A glutamine near the start of the target chain sits where the binder's first helix, its second helix and the loop between them all converge. The target is a helix-turn-helix transcriptional regulator from Alphaproteobacteria, and the binder is a 78-residue helical minibinder.

Target sequence: MNPLDTRLVGQRLVALRDYHNLKQGEFADSVGIDRSSYSKIENGTKPLKAEMAYEIAEKWGVSMDFLYRGRLTELPKRLADMLMTNRTKGDL

Starting binder: MNKEEVREFVKNNLEIAKELAAMGELGGMSPAQYLEKRIEDYAENVAEADDSLSEEEKEKVEEEAYKLGLEILKELLQ

Predicted complex (target, then binder):
């Protein structure tokens, strides 16, 4: 199973749907995931199942390795660049 | 909708945003952008929780919860 914190997986999903300018419910609908279940996945209280990760990767052009491990290889250049730009900033 | 519940949600997510920022894991968002998006998600969930509401009523509940969440965020960041 994914050894990474489920909260990190959830955050990557938030970043992905923000890149595509989608609300949480709209993103869940786009990949056929129940809205209640999807909300819990983003909050890190429910794990992202491999089947769900596959559908997200196919629909939105990302890798499952990005979703589970945070690897930026094989991502569209604009998305990877955006993710790297804010990676070290703390602005609170 | 309970203001104290909204405050607790915002406080908890402020701490999460700080933790994610420290790890460089905000995924292209500033901490403020992250929190605003999570508040938007919260508001949508609150509105959807009551199946008895019309679509118009859900939109009003969502807008009210979002505005309250942002007000609380601004208070906590002062």
């Amino acid at each position: 199973m994914n050894p990474l914190d489920t909260r990190l997986v959830g955050q990557r999903l938030v970043a992905l749907r923000d890149y595509h300018n989608l609300k949480q419910g709209e993103f869940a609908d786009s990949v056929g995931i129940d809205r209640s279940s999807y909300s819990k996945i983003e909050n890190g209280t429910k794990p992202l199942k491999a089947e769900m990760a596959y559908e997200i990767a196919e629909k939105w052009g990302v890798s499952m390795d990005f979703l589970y491990r945070g690897r930026l290889t094989e991502l569209p250049k604009r998305l990877a660049d955006m993710l790297m730009t804010n990676r070290t900033k703390g602005d609170l | 909708m309970n203001k104290e519940e909204v405050r607790e949600f915002v406080k908890n997510n402020l701490e999460i945003a700080k933790e994610l920022a420290a790890m460089g894991e905000l995924g292209g968002m500033s901490p403020a952008q992250y929190l605003e998006k999570r508040i938007e998600d919260y508001a949508e969930n609150v509105a959807e929780a009551d199946d008895s509401l019309s679509e118009e009523e859900k939109e009003k509940v969502e807008e009210e919860a979002y505005k309250l969440g942002l007000e609380i965020l601004k208070e906590l960041l002062q």

Every structure here is predicted, and every verdict on binding is computed from those models rather than measured. Each variant is built on and compared with the template, the best design so far, which at first is the starting binder. Swaps always refer to binder residues.

## Variant 1: G24D/E25H

In the binder's loop, Gly24 grazes target Arg87 and Glu25 rests on target Leu8. With both swapped, predicted binding is weaker. The variant cannot be placed confidently on the target, so no contacts are available to explain the loss.

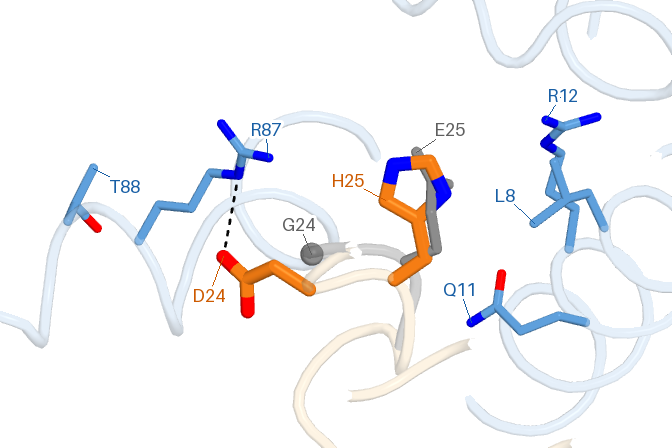
G24D/E25H near target Leu8, Gln11 and Arg87, with old side chains gray, new ones orange and target residues blue. Here and below, any dashes link polar atoms that lie close in one sampled model; a bond that most other predictions lack is treated as absent in the text.

## Variant 2: K37Y/D41E

On the binder's second helix, Lys37 forms a salt bridge with target Asp18 and lies against Val14 and Arg17. Binder Asp41 pairs with that arginine and touches target Gln24. The predicted effect is negative, and no reliable pose emerges. Removing one charge and lengthening the other side chain may upset these neighbouring salt bridges.

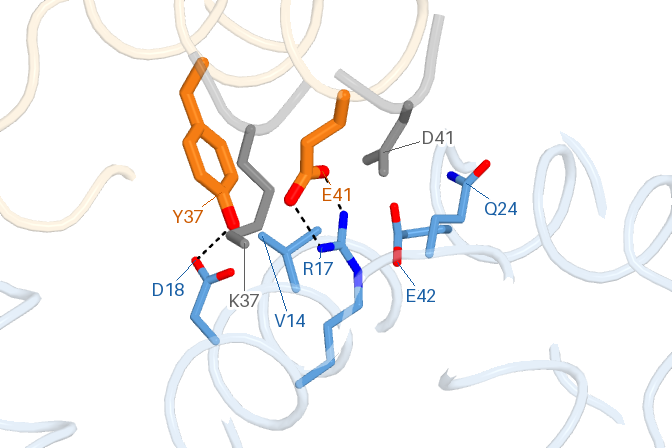
K37Y/D41E with target Val14, Arg17, Asp18 and Gln24.

## Variant 3: R38Q

Binder Arg38, also on the second helix, meets the target by lying on Val14, pairing with Glu42 and hydrogen bonding to Asn43. The variant is predicted to bind more weakly, and its placement is uncertain. Glutamine is shorter and neutral, so the arginine's reach and charge probably outweigh any repulsion from nearby target Arg17.

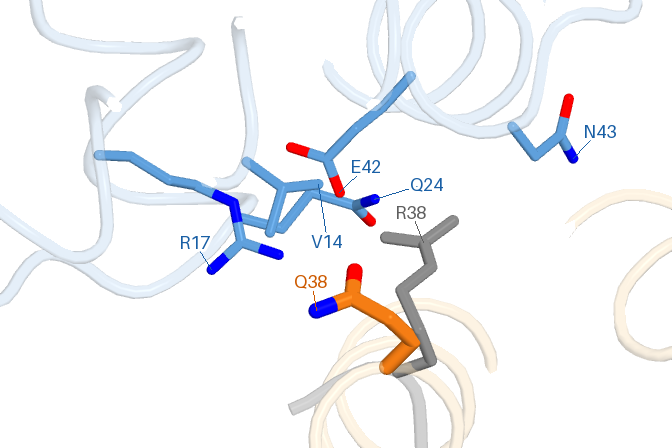
R38Q among target Val14, Arg17, Glu42 and Asn43.

## Variant 4: K37Q/N45Y

These swaps replace binder Lys37, the partner of target Asp18, and binder Asn45, which hydrogen bonds to target Ser39 from further along the helix. The pair is computed to be unfavorable. There is no dependable pose, and although losing the lysine's charge is a plausible cause, the tyrosine could also contribute.

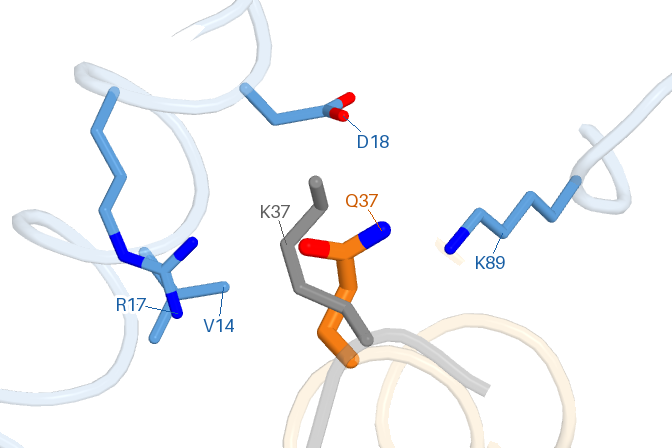
K37Q beside target Val14, Arg17 and Asp18.

## Variant 5: L14I/G27V

Leu14, on the binder's first helix, only brushes target Leu92, while Gly27 in the loop skims target Gln11, Ala15, Met82 and Leu83. Predicted binding is much stronger, and both swaps enter the template.

Binder Val27 nestles against target Arg12, Leu83 and Arg87, and its backbone hydrogen bonds to Gln11 in place of binder Leu26. The backbone of binder Gly24 also gains a bond to target Arg87. Binder Ile14 remains marginal, so valine filling space that glycine left open is the likelier explanation, though the swaps are not tested separately.

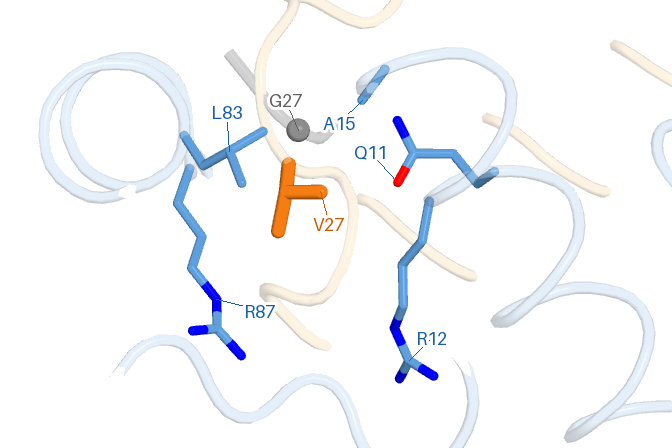
G27V surrounded by target Gln11, Arg12, Ala15, Leu83 and Arg87.

## Variant 6: M29Q/D41H

Met29 in the binder's loop lies across target Val14 and Asp18, and binder Asp41 pairs with target Arg17. The predicted effect is strongly negative, with no trustworthy pose. Making the methionine polar and removing the acid could each cost a useful interaction.

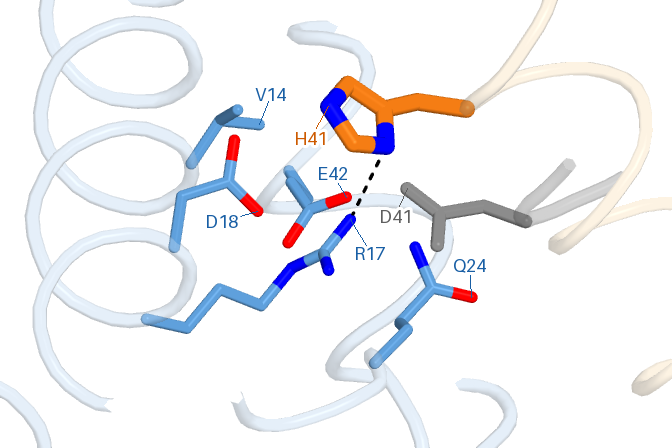
D41H near target Arg17, Gln24 and Glu42.

## Variant 7: A21G

Ala21, late in the binder's first helix, makes glancing contact with Thr88, Lys89 and Gly90 in the target's tail. This variant is predicted to bind more tightly and becomes the template. Binder Gly21 forms a backbone-to-backbone hydrogen bond with target Gly90, perhaps because losing the methyl group lets the tail approach. Elsewhere, binder Met29 gains target Ala15, while binder Glu25 loses a salt bridge to target Arg12.

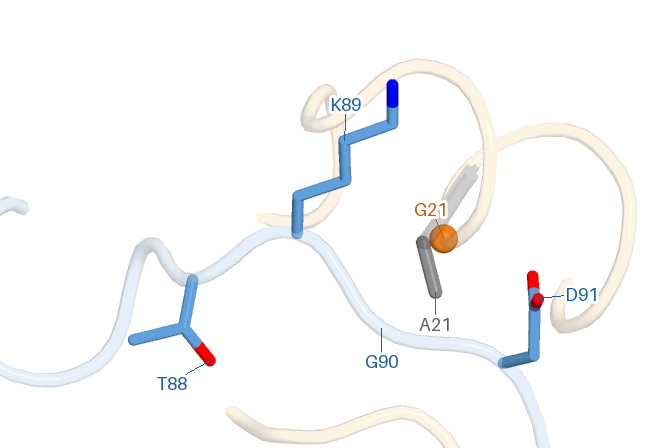
A21G alongside target Thr88, Lys89, Gly90 and Asp91.

## Variant 8: N13Q/M23V

On the binder's first helix, Asn13 hardly reaches target Asn43, and Met23 leans on target Leu4. Together the swaps are computed to be highly unfavorable. Binder Gln13 does hydrogen bond to target Asn43, but Val23 holds no lasting contact, and binder Met29 and Tyr34 slip off target Ala15 and Val14, respectively. The lost nonpolar packing seems to outweigh the new bond.

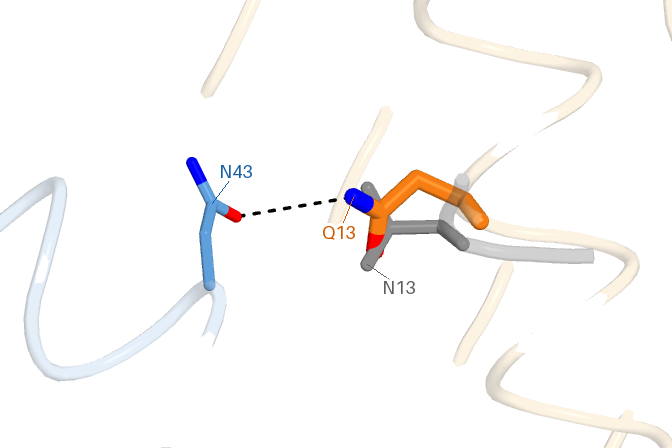
N13Q next to target Asn43.

## Variant 9: A32M/Y42F

On the binder's second helix, Ala32 just brushes target Leu92, and Tyr42 has no consistent partner on the target. Predicted binding is essentially unchanged, so the template stays. Neither new side chain settles against the target, which fits the neutral result.

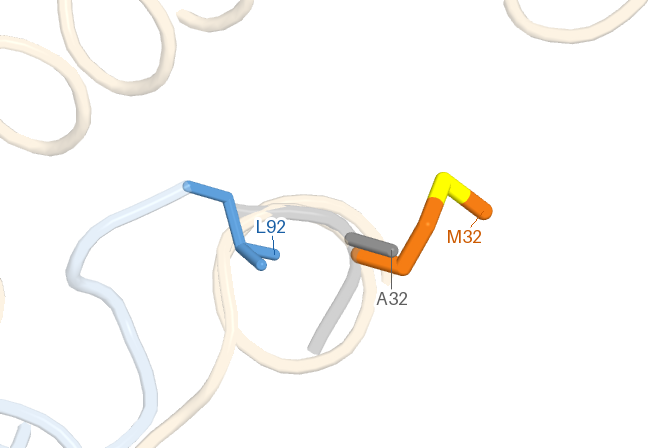
A32M with target Leu92.

## Variant 10: N13H/A32M

Binder Asn13 and Ala32 sit at the fringes of target Asn43 and Leu92, respectively. The predicted effect is positive, and both swaps are carried forward. Binder His13 hydrogen bonds to target Asn43 and lies against it, while binder Met32 now rests on target Leu92.

The histidine ring may supply packing that glutamine at this position did not. However, the methionine also makes a contact it lacked in the previous variant, so neither swap can take sole credit.

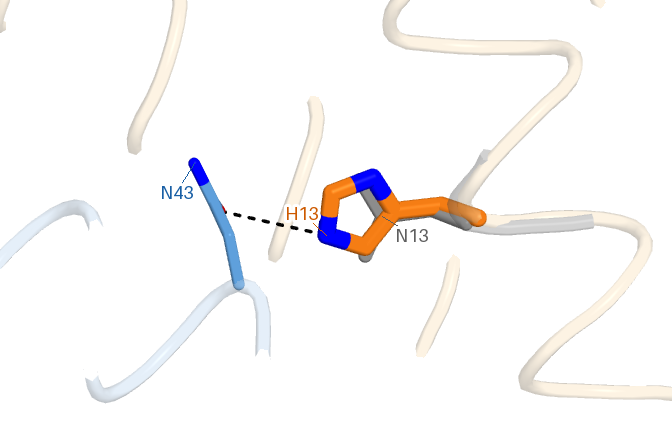
N13H next to target Asn43.

## Variant 11: L20F/L77Y

Leu20, on the binder's first helix, sits among target Arg7, Leu8 and Gln11, whereas Leu77, on its third, scarcely meets target Leu92. The variant is predicted to bind far more weakly. Binder Phe20 keeps target Arg7 and Leu8 but loses Gln11, and binder Tyr77 finds no stable contact. Binder Glu19 and Met23 both come off target Leu4, suggesting that the ring disturbs how the first helix is seated.

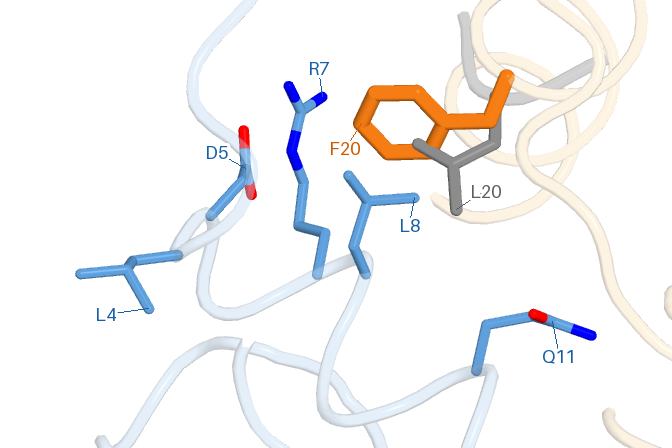
L20F among target Leu4, Arg7, Leu8 and Gln11.

## Variant 12: V27G/M29V

In the binder's loop, Val27 fits against target Arg12, Leu83 and Arg87, and Met29 covers target Val14, Ala15 and Asp18. Predicted binding is much weaker after the swaps. Both replacements make only faint contact, and binder Gly28 loses its backbone hydrogen bond with target Leu83. The smaller side chains probably leave this surface underfilled.

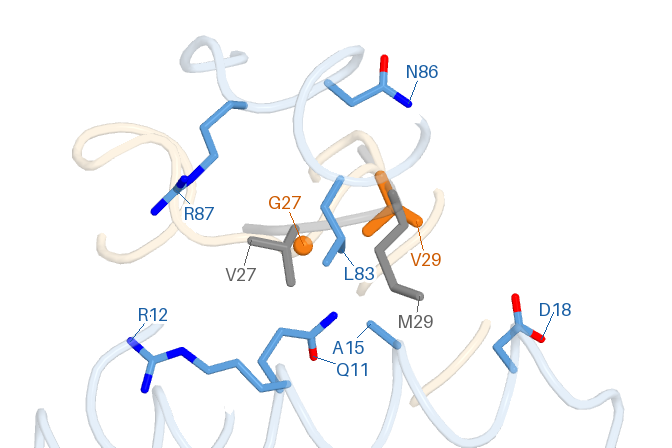
V27G/M29V with target Gln11, Arg12, Ala15, Asp18 and Leu83.

## Variant 13: E19S/P31I

Binder Glu19, on the first helix, pairs with target Arg7 and touches Leu4. Binder Pro31, on the second, lies against target Gly90 and Leu92. The combination is computed to be very unfavorable. The serine trades the salt bridge for a hydrogen bond, the isoleucine makes no persistent contact, and binder Leu35 loses target Leu92. The hold on both ends of the target chain appears to loosen.

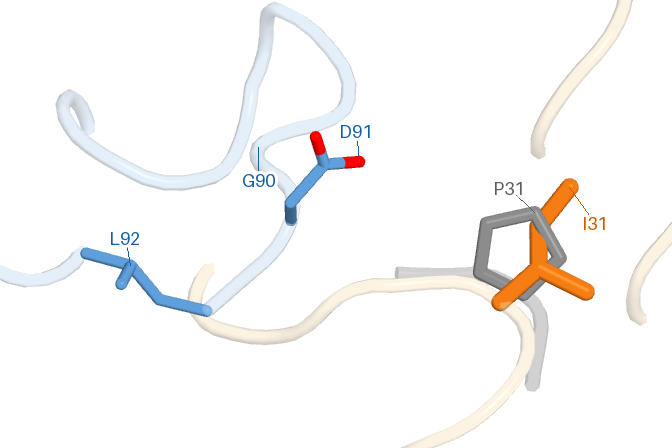
P31I near target Gly90, Asp91 and Leu92.

## Variant 14: K18I/E19Y

These neighbours on the binder's first helix reach opposite ends of the target chain, Lys18 touching target Leu92 and Glu19 engaging target Leu4 and Arg7. The predicted effect is sharply negative. No convincing pose results, so blaming the lost acid is only an inference, though one consistent with the previous variant.

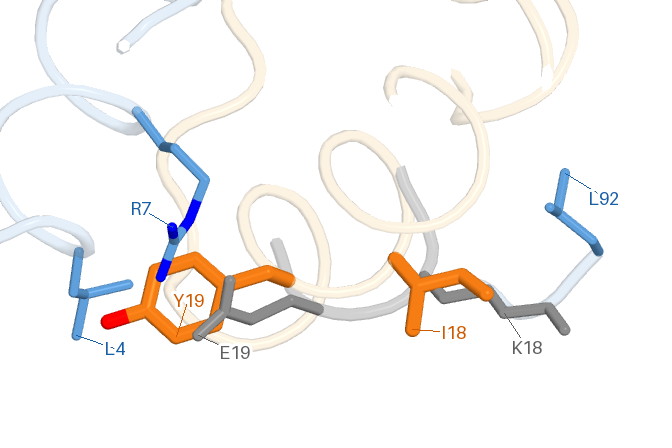
K18I/E19Y laid onto the template's pose, with target Leu4, Arg7 and Leu92.

## Variant 15: I14K/L26S

Binder Ile14 lies at the edge of target Leu92, and Leu26 in the binder's loop presses on target Gln11. This variant is predicted to bind much more weakly. The lysine has no steady partner, the serine contacts target Arg87 instead, and binder Val27 loses its backbone bond to target Gln11. The leucine may help hold the loop in register, although a cost from the new charge cannot be excluded.

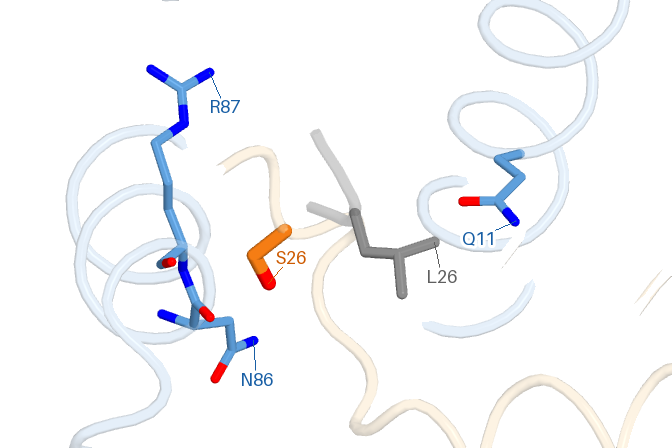
L26S with target Gln11, Asn86 and Arg87.

## Variant 16: V27L/K37R

Binder Val27 sits against target Arg12, Leu83 and Arg87, while binder Lys37 lies along target Asp18 and pairs with its charge. Predicted binding is far weaker.

The leucine reaches target Phe66 but gives up Arg12, and the arginine keeps the salt bridge while bonding to the backbone of target Leu22. Binder Leu20 and Met29 lose target Arg7 and Ala15, respectively. The longer side chains may nudge the binder out of place, but the contacts do not fully explain so large a drop.

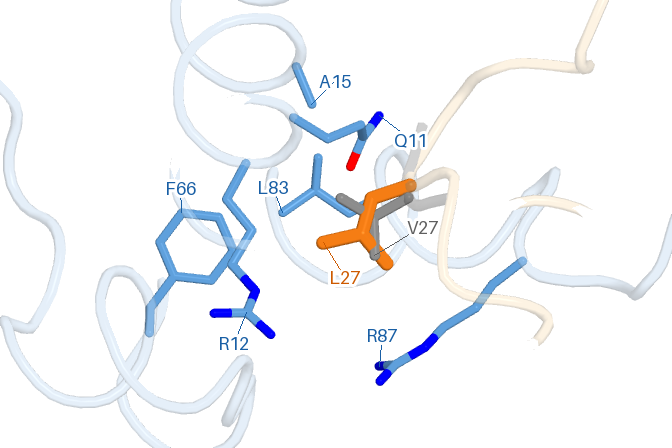
V27L among target Gln11, Arg12, Phe66, Leu83 and Arg87.

## Variant 17: G28W/M29I

In the binder's loop, Gly28 bonds backbone to backbone with target Leu83, and Met29 spans target Val14, Ala15 and Asp18. The double swap is computed to be strongly unfavorable. The tryptophan takes over the methionine's patch, touches target Met82 and Leu83, and hydrogen bonds to Gln11. The original backbone bond disappears, the isoleucine is disengaged, and binder Glu19, Leu20 and Leu26 all lose packing. The large ring probably displaces more than it adds.

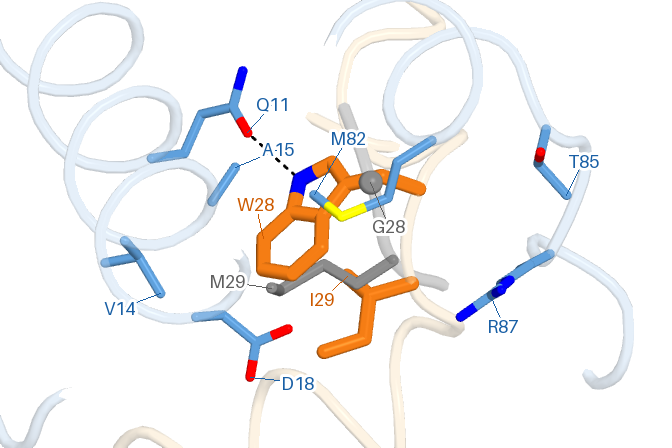
G28W/M29I with target Gln11, Val14, Ala15, Asp18 and Met82.

## Variant 18: G28Y

Here binder Gly28, the backbone partner of target Leu83, changes alone. The predicted effect is negative. Tyrosine keeps that bond, adds another to target Asn86, and spreads over target Ala15, Asp18, Tyr19, Met82 and Leu83. Yet binder Leu20 and Met29 again lose target Arg7 and Ala15. The loop may need glycine's small size or backbone freedom more than it needs extra contact.

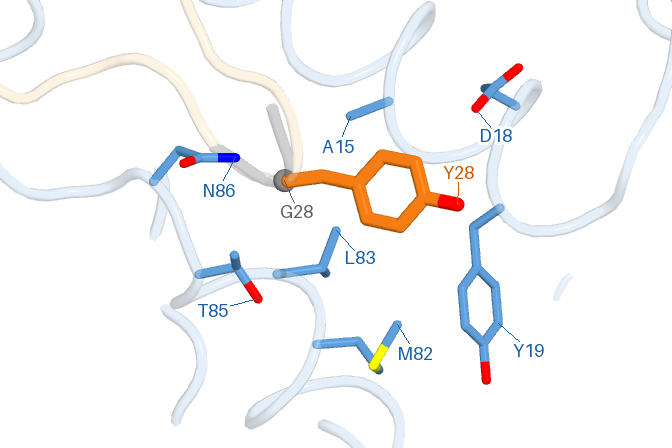
G28Y beside target Ala15, Asp18, Tyr19, Met82 and Leu83.

## Variant 19: L20W

Binder Leu20 occupies the space between target Arg7, Leu8 and Gln11. With tryptophan there, the design is predicted to bind far more weakly. The ring retains only target Gln11, which in turn loses its packing with binder Leu26 and its bond to binder Val27. As with phenylalanine, the site looks too tight for an aromatic side chain.

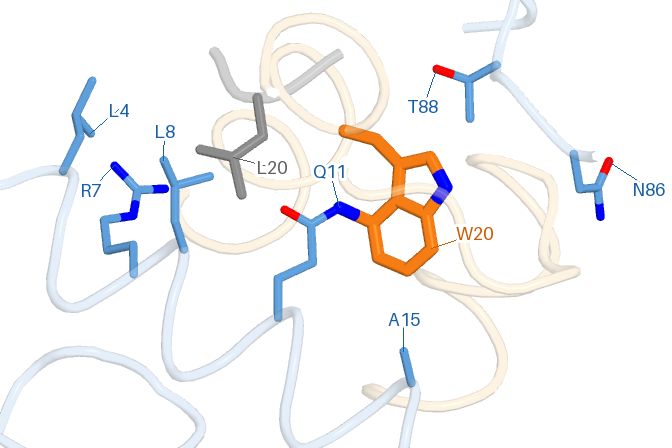
L20W among target Leu4, Arg7, Leu8 and Gln11.

## What the target wants

The best design is variant 10, which carries N13H/L14I/A21G/G27V/A32M. Its interface is modelled with confidence, and its predicted binding is much stronger than that of the starting binder.

Final binder: MNKEEVREFVKNHIEIAKELGAMGELVGMSPMQYLEKRIEDYAENVAEADDSLSEEEKEKVEEEAYKLGLEILKELLQ

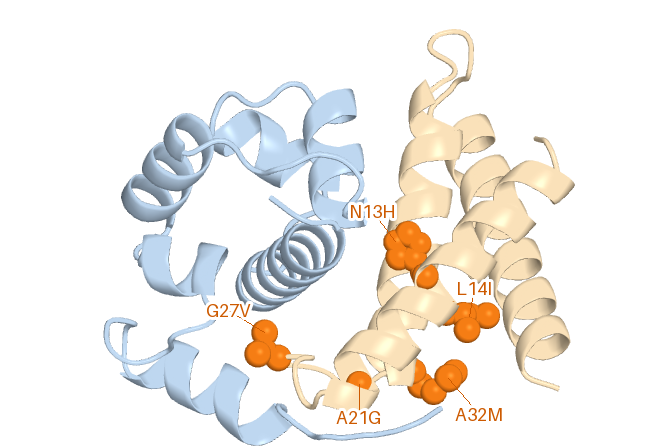
The whole final complex, with the target pale blue, the binder pale orange and side chains that differ from the start as orange spheres.

The predictions favor a binder loop fitted closely around target Gln11, Ala15 and Leu83, with leucine at binder position 26, a compact valine at 27, glycine at 28 and a long, flexible methionine at 29. On the first helix, they favor Leu20 against target Arg7, Leu8 and Gln11, an acid at 19 for target Arg7, and Met23 reaching target Leu4. Binder Gly21 appears to make room for the target's tail, whose Leu92 meets binder Pro31, Met32 and Leu35, while binder His13 engages target Asn43.

Along the second helix, the preferred pattern is complementary charge, with binder Lys37, Arg38 and Asp41 facing target Asp18, Glu42 and Arg17, respectively. The evidence is cleanest at binder positions 20, 21, 28 and 38, where single swaps isolate the effect; the rest is inferred from paired swaps and contacts.

The predictions argue against removing those charges, trimming the loop's nonpolar side chains, or putting aromatic rings at binder positions 20 and 28. A larger side chain can touch more of this target and still weaken predicted binding, apparently by unseating its neighbours.